User: The target is the UPF0102 protein SAMN05444724_1879 from Salinivibrio: MKQPQPRATGQAYEAQACHYLIRHGLAVLDKNAHSRRGEIDLVMQDGSCLVFVEVRFRRGQGFGGAAASITATKQRRLILAAERWMQCHGVKSTQTEFRFDAVTFEGSVEAVNWIQNIVQG

The starting binder is a nanobody: QVQLQESGGGLVQAGGSLRLSCAASGITDGIMYRAWYRQTPGKQRERIAIIIRDGSTYYVDSVKGRFTISRDDAKNTMYLQMNSLIPEDTAVYYCNLNAFLGGGMASFWGRGTQVTVSS

Predicted structure:
Amino acid sequence: MKQPQPRATGQAYEAQACHYLIRHGLAVLDKNAHSRRGEIDLVMQDGSCLVFVEVRFRRGQGFGGAAASITATKQRRLILAAERWMQCHGVKSTQTEFRFDAVTFEGSVEAVNWIQNIVQG
Amino acid sequence: QVQLQESGGGLVQAGGSLRLSCAASGITDGIMYRAWYRQTPGKQRERIAIIIRDGSTYYVDSVKGRFTISRDDAKNTMYLQMNSLIPEDTAVYYCNLNAFLGGGMASFWGRGTQVTVSS
């Protein structure tokens, strides 16, 4: 069978993640923000803090789950994409609080987990 | 100088409709999102609807399906269409605009407009 459209599946999880975060009080600023060095699934605002969000899902139950790791390579890509996003929007990163979060789904859109501050330093 | 001016509030019977408007002046660039909030006496201001740059909208459950946020970029104005009003919708409604200006996020508020829904 031809595989379902992966982009459409990812969009469903990204939409669910966005709605989840909005219910928790965040404002959405941008979706599917992209740059040459990477893409950011969601850009949100939590009070005065910009939140760059990685959305991840895992189809089945597995050891470690969707929240198990964000590789060093992925972290670097997120940081570069965030810096570009801020540059494109006139945001001075040295004067703006920001962080990186993940929203993970393990097996279904109902199995949501929000992990704050997934990138140190 | 950024200014927001609400209009369209008033008294309406339950089941009725109102359309609120919020005209913005003094800002055209850097706008990230606009929102409607409402507040009843003794309670914290509640964000009920958001519209972002790409036109996507988001609502709290209590108004979803009854209220519609929209905007007219040419007029620098946003709207809240309020249908099927119930007494619990009685509140002061505030428009809110959020923008990156000078490298920082700035939030601007209107003075508010009273909506009263009578049974």

Where do they meet?

Advisor: Nothing here is measured; all structures and effects on binding are computed predictions. Numbering is sequential along each chain, without an antibody scheme.

The site centers on the target strand from A27 to K31. The binder's CDR2 covers target V28 and K31, plus helix residues C18 and I22. CDR1 meets target A27, L29, W85 and H89, while CDR3 reaches target Q45, L50 and the loop around K92.

Each trial makes replacements in the best design so far, the parent sequence.

User: Does the Y33P variant bind less or more avidly than the starting design?

Advisor: Less avidly, by prediction. Binder Y33 rests against target A27 and L29, and the proline variant cannot be reliably placed. Proline restricts the backbone and lacks an amide hydrogen, so it may distort CDR1.

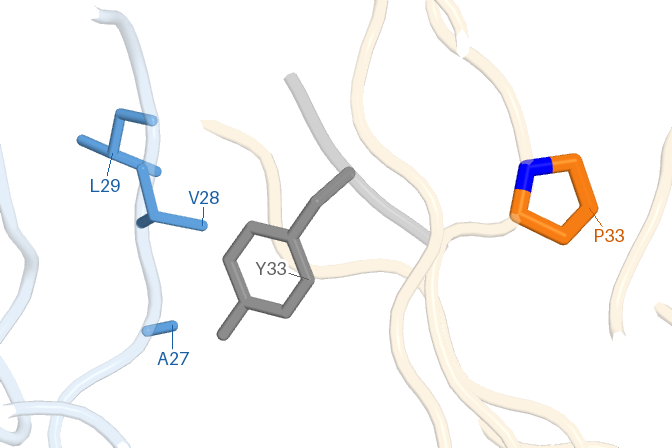
Y33P, laid onto the earlier pose near target A27, V28 and L29, with the old side chain gray, the new one orange and target residues blue. Here and below, any dashes link polar atoms that lie close in one sampled model; the text follows the consensus of the predictions, so the two can differ.

User: What happens to affinity when G104S is introduced?

Advisor: Predicted affinity rises. Binder G104 has no steady contact, whereas serine grazes target Q95 and T96. So light a touch hardly explains the gain, though serine may also make CDR3 less flexible. G104S joins the parent sequence.

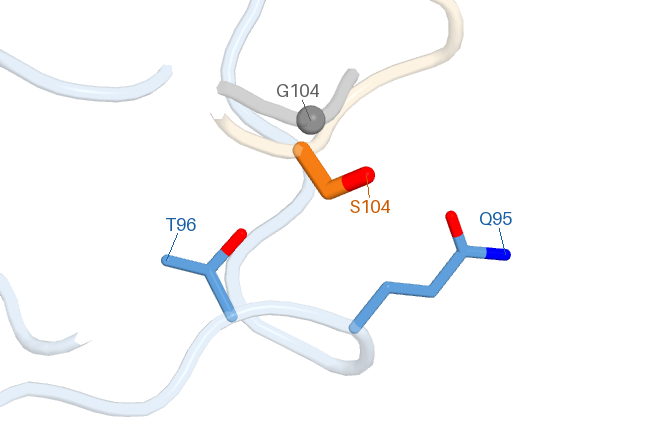
G104S beside target Q95 and T96.

User: Are S56P, Y58H and G103S together expected to enhance or reduce affinity?

Advisor: They are expected to reduce it greatly. In the parent sequence, S56 and Y58 hydrogen-bond to target K31, Y58 covers target C18, I22 and V28, and the G103 backbone bonds to target K92 and T96. The variant has no dependable pose, and no single replacement can be blamed.

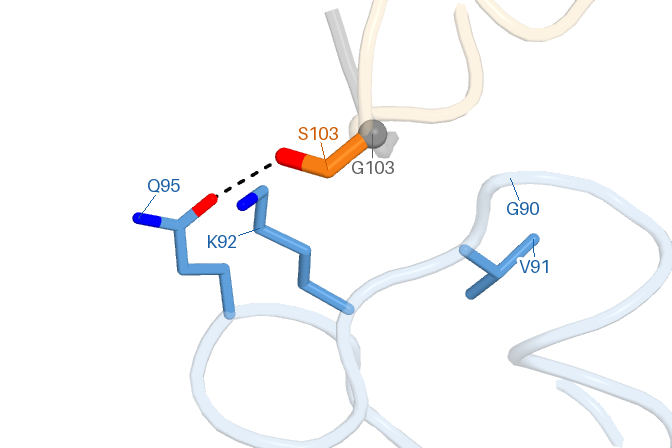
G103S with target G90, V91, K92 and Q95.

User: Does the Y33N variant bind more tightly or more loosely than the parent sequence?

Advisor: More tightly, in the model. Tyrosine's packing against target A27 and L29 gives way to a hydrogen bond from asparagine to the backbone of target V28. A short amide seems well suited to this strand's exposed backbone, even though binder Y58 loses its bond to target K31. Y33N is carried forward.

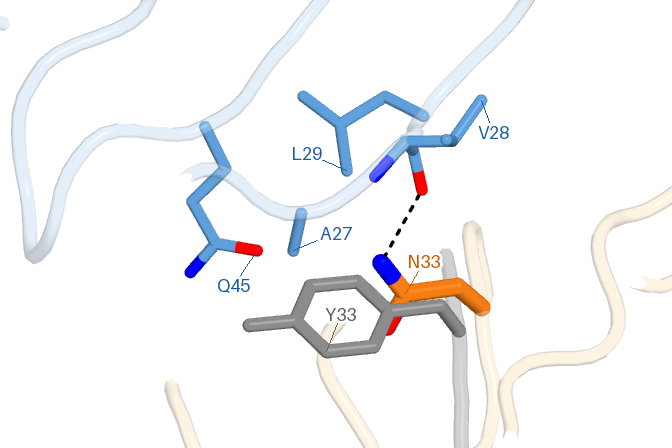
Y33N with target A27, V28, L29 and Q45.

User: Is the M32L variant predicted to be the better binder?

Advisor: No, it is predicted to be far worse. Binder M32 spans target L29, W85 and H89, but leucine keeps only L29. Its shorter, branched chain probably cannot reach the two rings. A new contact between binder M105 and target L50 does not compensate.

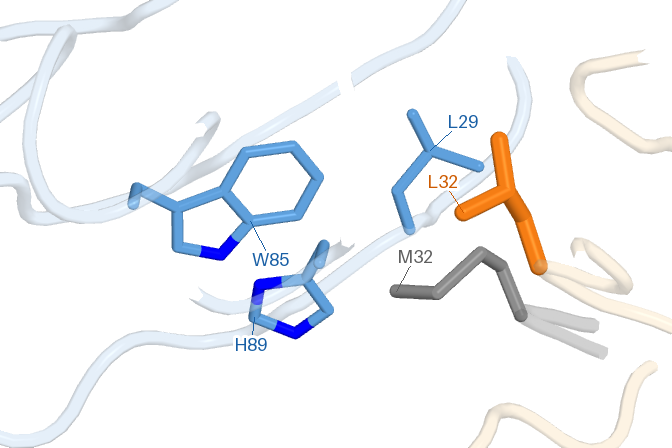
M32L with target L29, W85 and H89.

User: Does S56T make binding less or more avid?

Advisor: Predicted binding is about equally avid. Serine hydrogen-bonds to target K31, while threonine rests against it, apparently an even exchange. The parent sequence keeps S56.

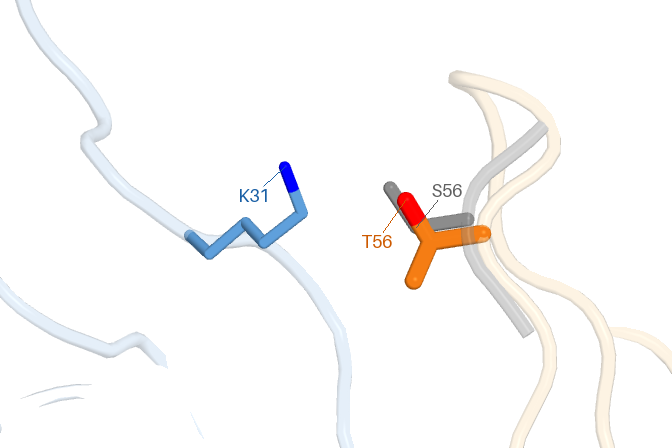
S56T beside target K31.

User: What happens to affinity with D29L in the binder?

Advisor: Computed affinity falls. Neither side chain steadily touches the target, so contacts do not explain the loss.

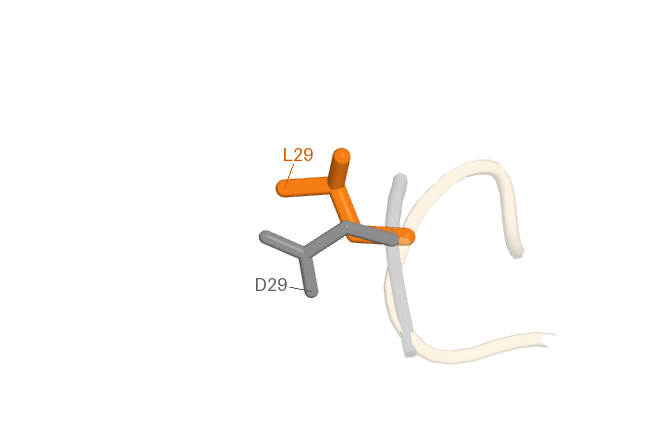
Binder D29L, with no target residue close enough to draw.

User: Is the combination of D54G, Y58K and G102D expected to be enhancing or reducing?

Advisor: It is expected to be strongly reducing. Binder D54 forms a salt bridge with target K31, Y58 covers a hydrophobic patch, and G102 brushes target K92 and Q95. The variant's placement is uncertain. Removing an acid and adding a lysine near target K31 may be unfavorable, but the three effects cannot be separated.

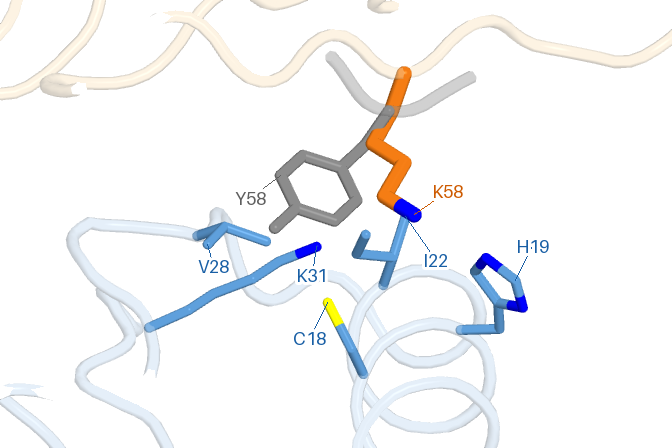
Y58K with target C18, H19, I22, V28 and K31.

User: With I52W, F100K and G103L, is binding tighter or looser?

Advisor: Much looser, as modelled. Binder I52 touches target V28, F100 nestles among target L50, W85, H89 and V91, and G103 bonds to the target's K92 loop. No convincing pose emerges for the variant. Added bulk, or a charge in a largely nonpolar pocket, could be responsible.

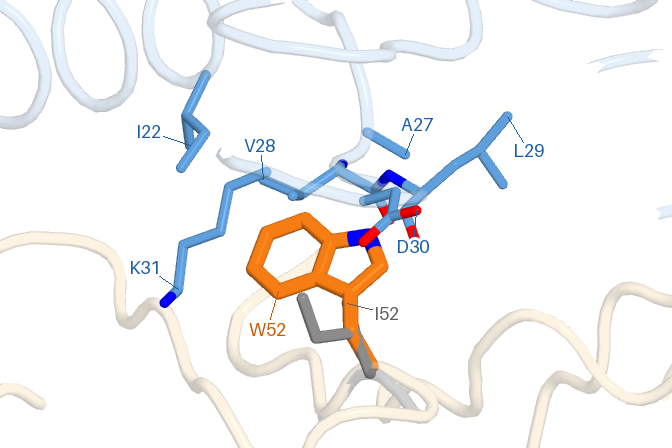
I52W, laid onto the earlier pose near target I22 and A27 through K31.

User: Is the D29S variant predicted to bind better?

Advisor: No, it is predicted to be comparable, and binder D29 stays. Neither residue has a stable target contact. Together with D29L, this suggests that the position tolerates a small polar residue better than a hydrophobic one.

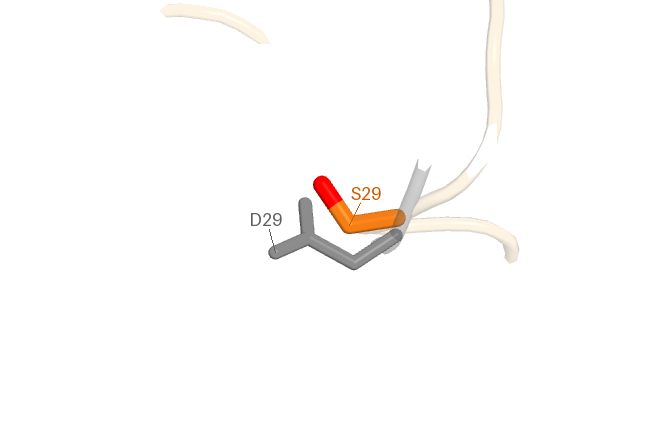
Binder D29S, with no target residue within drawing range.

User: Does the M32V variant bind less or more avidly?

Advisor: Far less avidly, by prediction. Like leucine, valine retains target L29 and loses W85 and H89. This strengthens the inference that methionine's reach matters and that hydrophobicity alone is insufficient.

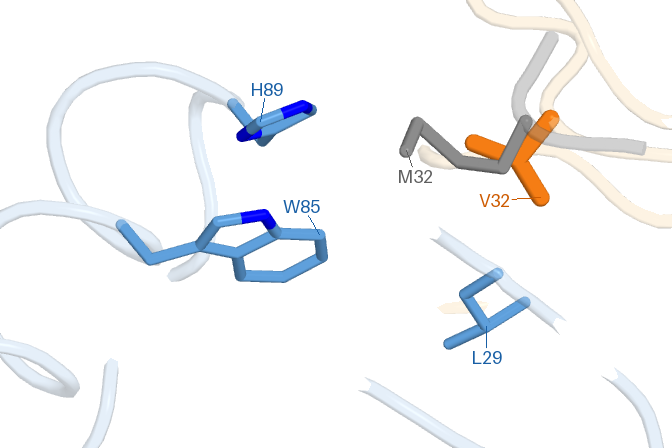
M32V with target L29, W85 and H89.

User: What happens to affinity with L101V, G103S and M105L?

Advisor: Predicted affinity rises, and all three enter the parent sequence. Binder position 101 has no steady contact before or after. S103 still hydrogen-bonds to target K92 and T96, and adds packing against V91 and Q95. L105 lies against target L29 and Q45, as methionine does.

The extra packing may help, though this trial isolates no replacement. It also suggests that S56P or Y58H accounts for the loss in the earlier combination with G103S.

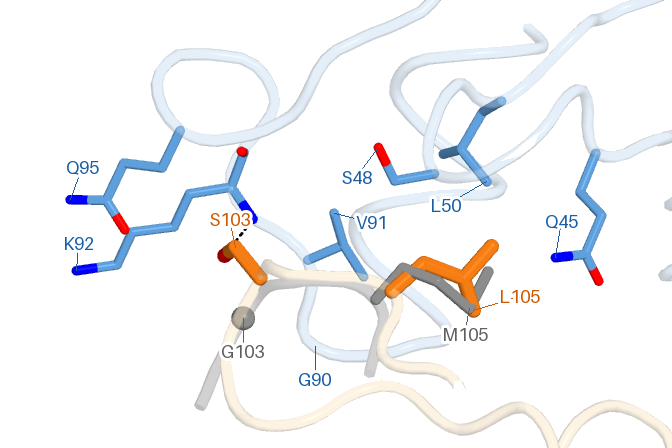
G103S and M105L with target Q45, L50, V91, K92 and Q95.

User: Are N33R, Y58K and L105Y expected to enhance or reduce affinity?

Advisor: They are expected to reduce it sharply. In the parent sequence, N33 bonds to target Q45 and the V28 backbone, Y58 covers target C18, I22 and V28, and L105 meets target L29 and Q45. The variant cannot be placed with confidence. Crowding at 33 and 105, or the loss of the ring at 58, might contribute.

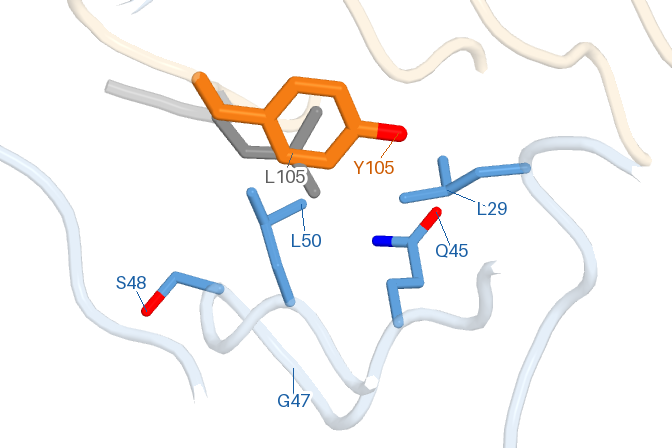
L105Y, laid onto the earlier pose near target L29, Q45 and L50.

User: Do I52W, Y58D and L105I make binding tighter or looser?

Advisor: Far looser, in the prediction. All three original residues pack against the target's central strand, at V28 or L29, and their replacements have no trustworthy pose. Tryptophan may be too large, and aspartate is a poor match for a hydrophobic patch, but each replacement's share is unknown.

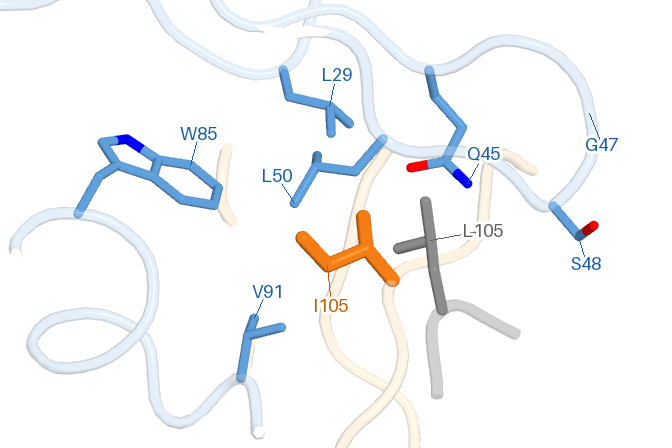
L105I with target L29, Q45, L50, W85 and V91.

User: Is Y58L alone predicted to give the better binder?

Advisor: No, it is predicted to be worse. Leucine keeps target V28 but loses C18 and I22. Binder D54 and S56 also lose their salt bridge and hydrogen bond to target K31. The tyrosine ring therefore seems both to reach the helix and to hold CDR2 in position.

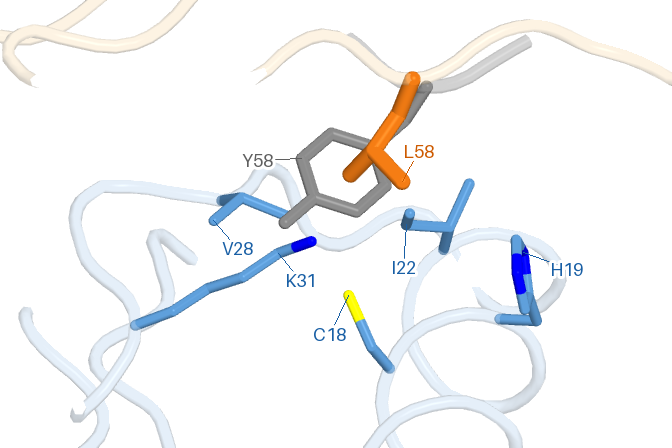
Y58L with target C18, H19, I22, V28 and K31.

User: Does the I52F variant bind less or more avidly?

Advisor: Much less avidly, as computed. Binder I52 sits against target V28, whereas the phenylalanine variant finds no reliable pose. There is probably too little room for a ring, which also fits both trials containing I52W.

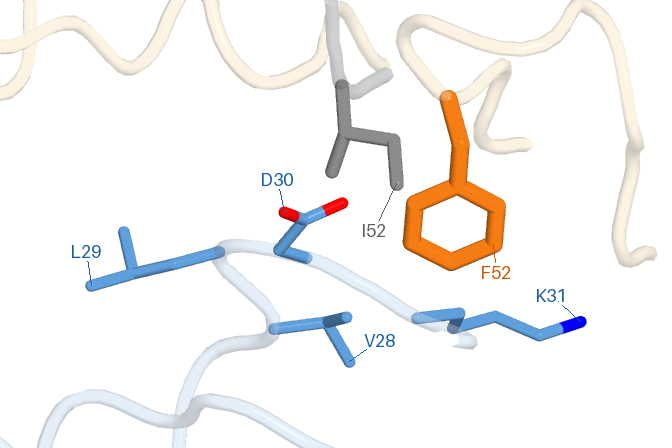
I52F with target V28, L29, D30 and K31.

User: Which design is best overall?

Advisor: The one carrying Y33N, L101V, G103S, G104S and M105L, which has a confidently modelled interface and is predicted to bind far better than the start: QVQLQESGGGLVQAGGSLRLSCAASGITDGIMNRAWYRQTPGKQRERIAIIIRDGSTYYVDSVKGRFTISRDDAKNTMYLQMNSLIPEDTAVYYCNLNAFVGSSLASFWGRGTQVTVSS

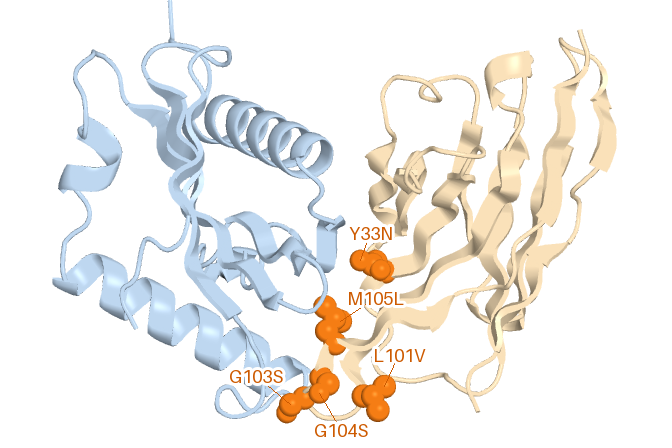
The final complex, with the target pale blue, the binder pale orange and side chains that differ from the start as orange spheres.

User: What does this target want from a binder?

Advisor: The predictions favor closely fitted side chains along the target strand. In CDR1, that means long, flexible M32 to reach target W85 and H89, and short, polar N33 to bond with target Q45 and the V28 backbone. In CDR2, they favor aliphatic I52 against target V28 and aromatic Y58 across target C18, I22 and V28. Acidic D54 and a serine or threonine at 56 meet target K31.

In CDR3, the favored design sets aromatic F100 against target L50, W85 and V91, small S103 along the target's K92 loop, serine at 104, and L105 against target L29 and Q45. Of these, only position 104 is changed alone. Binder R47, I50 and N98 also make contacts but are never varied.

The predictions disfavor shorter branched residues at binder position 32, proline at 33, aromatic rings at 52, loss of the tyrosine at 58 and leucine at 29.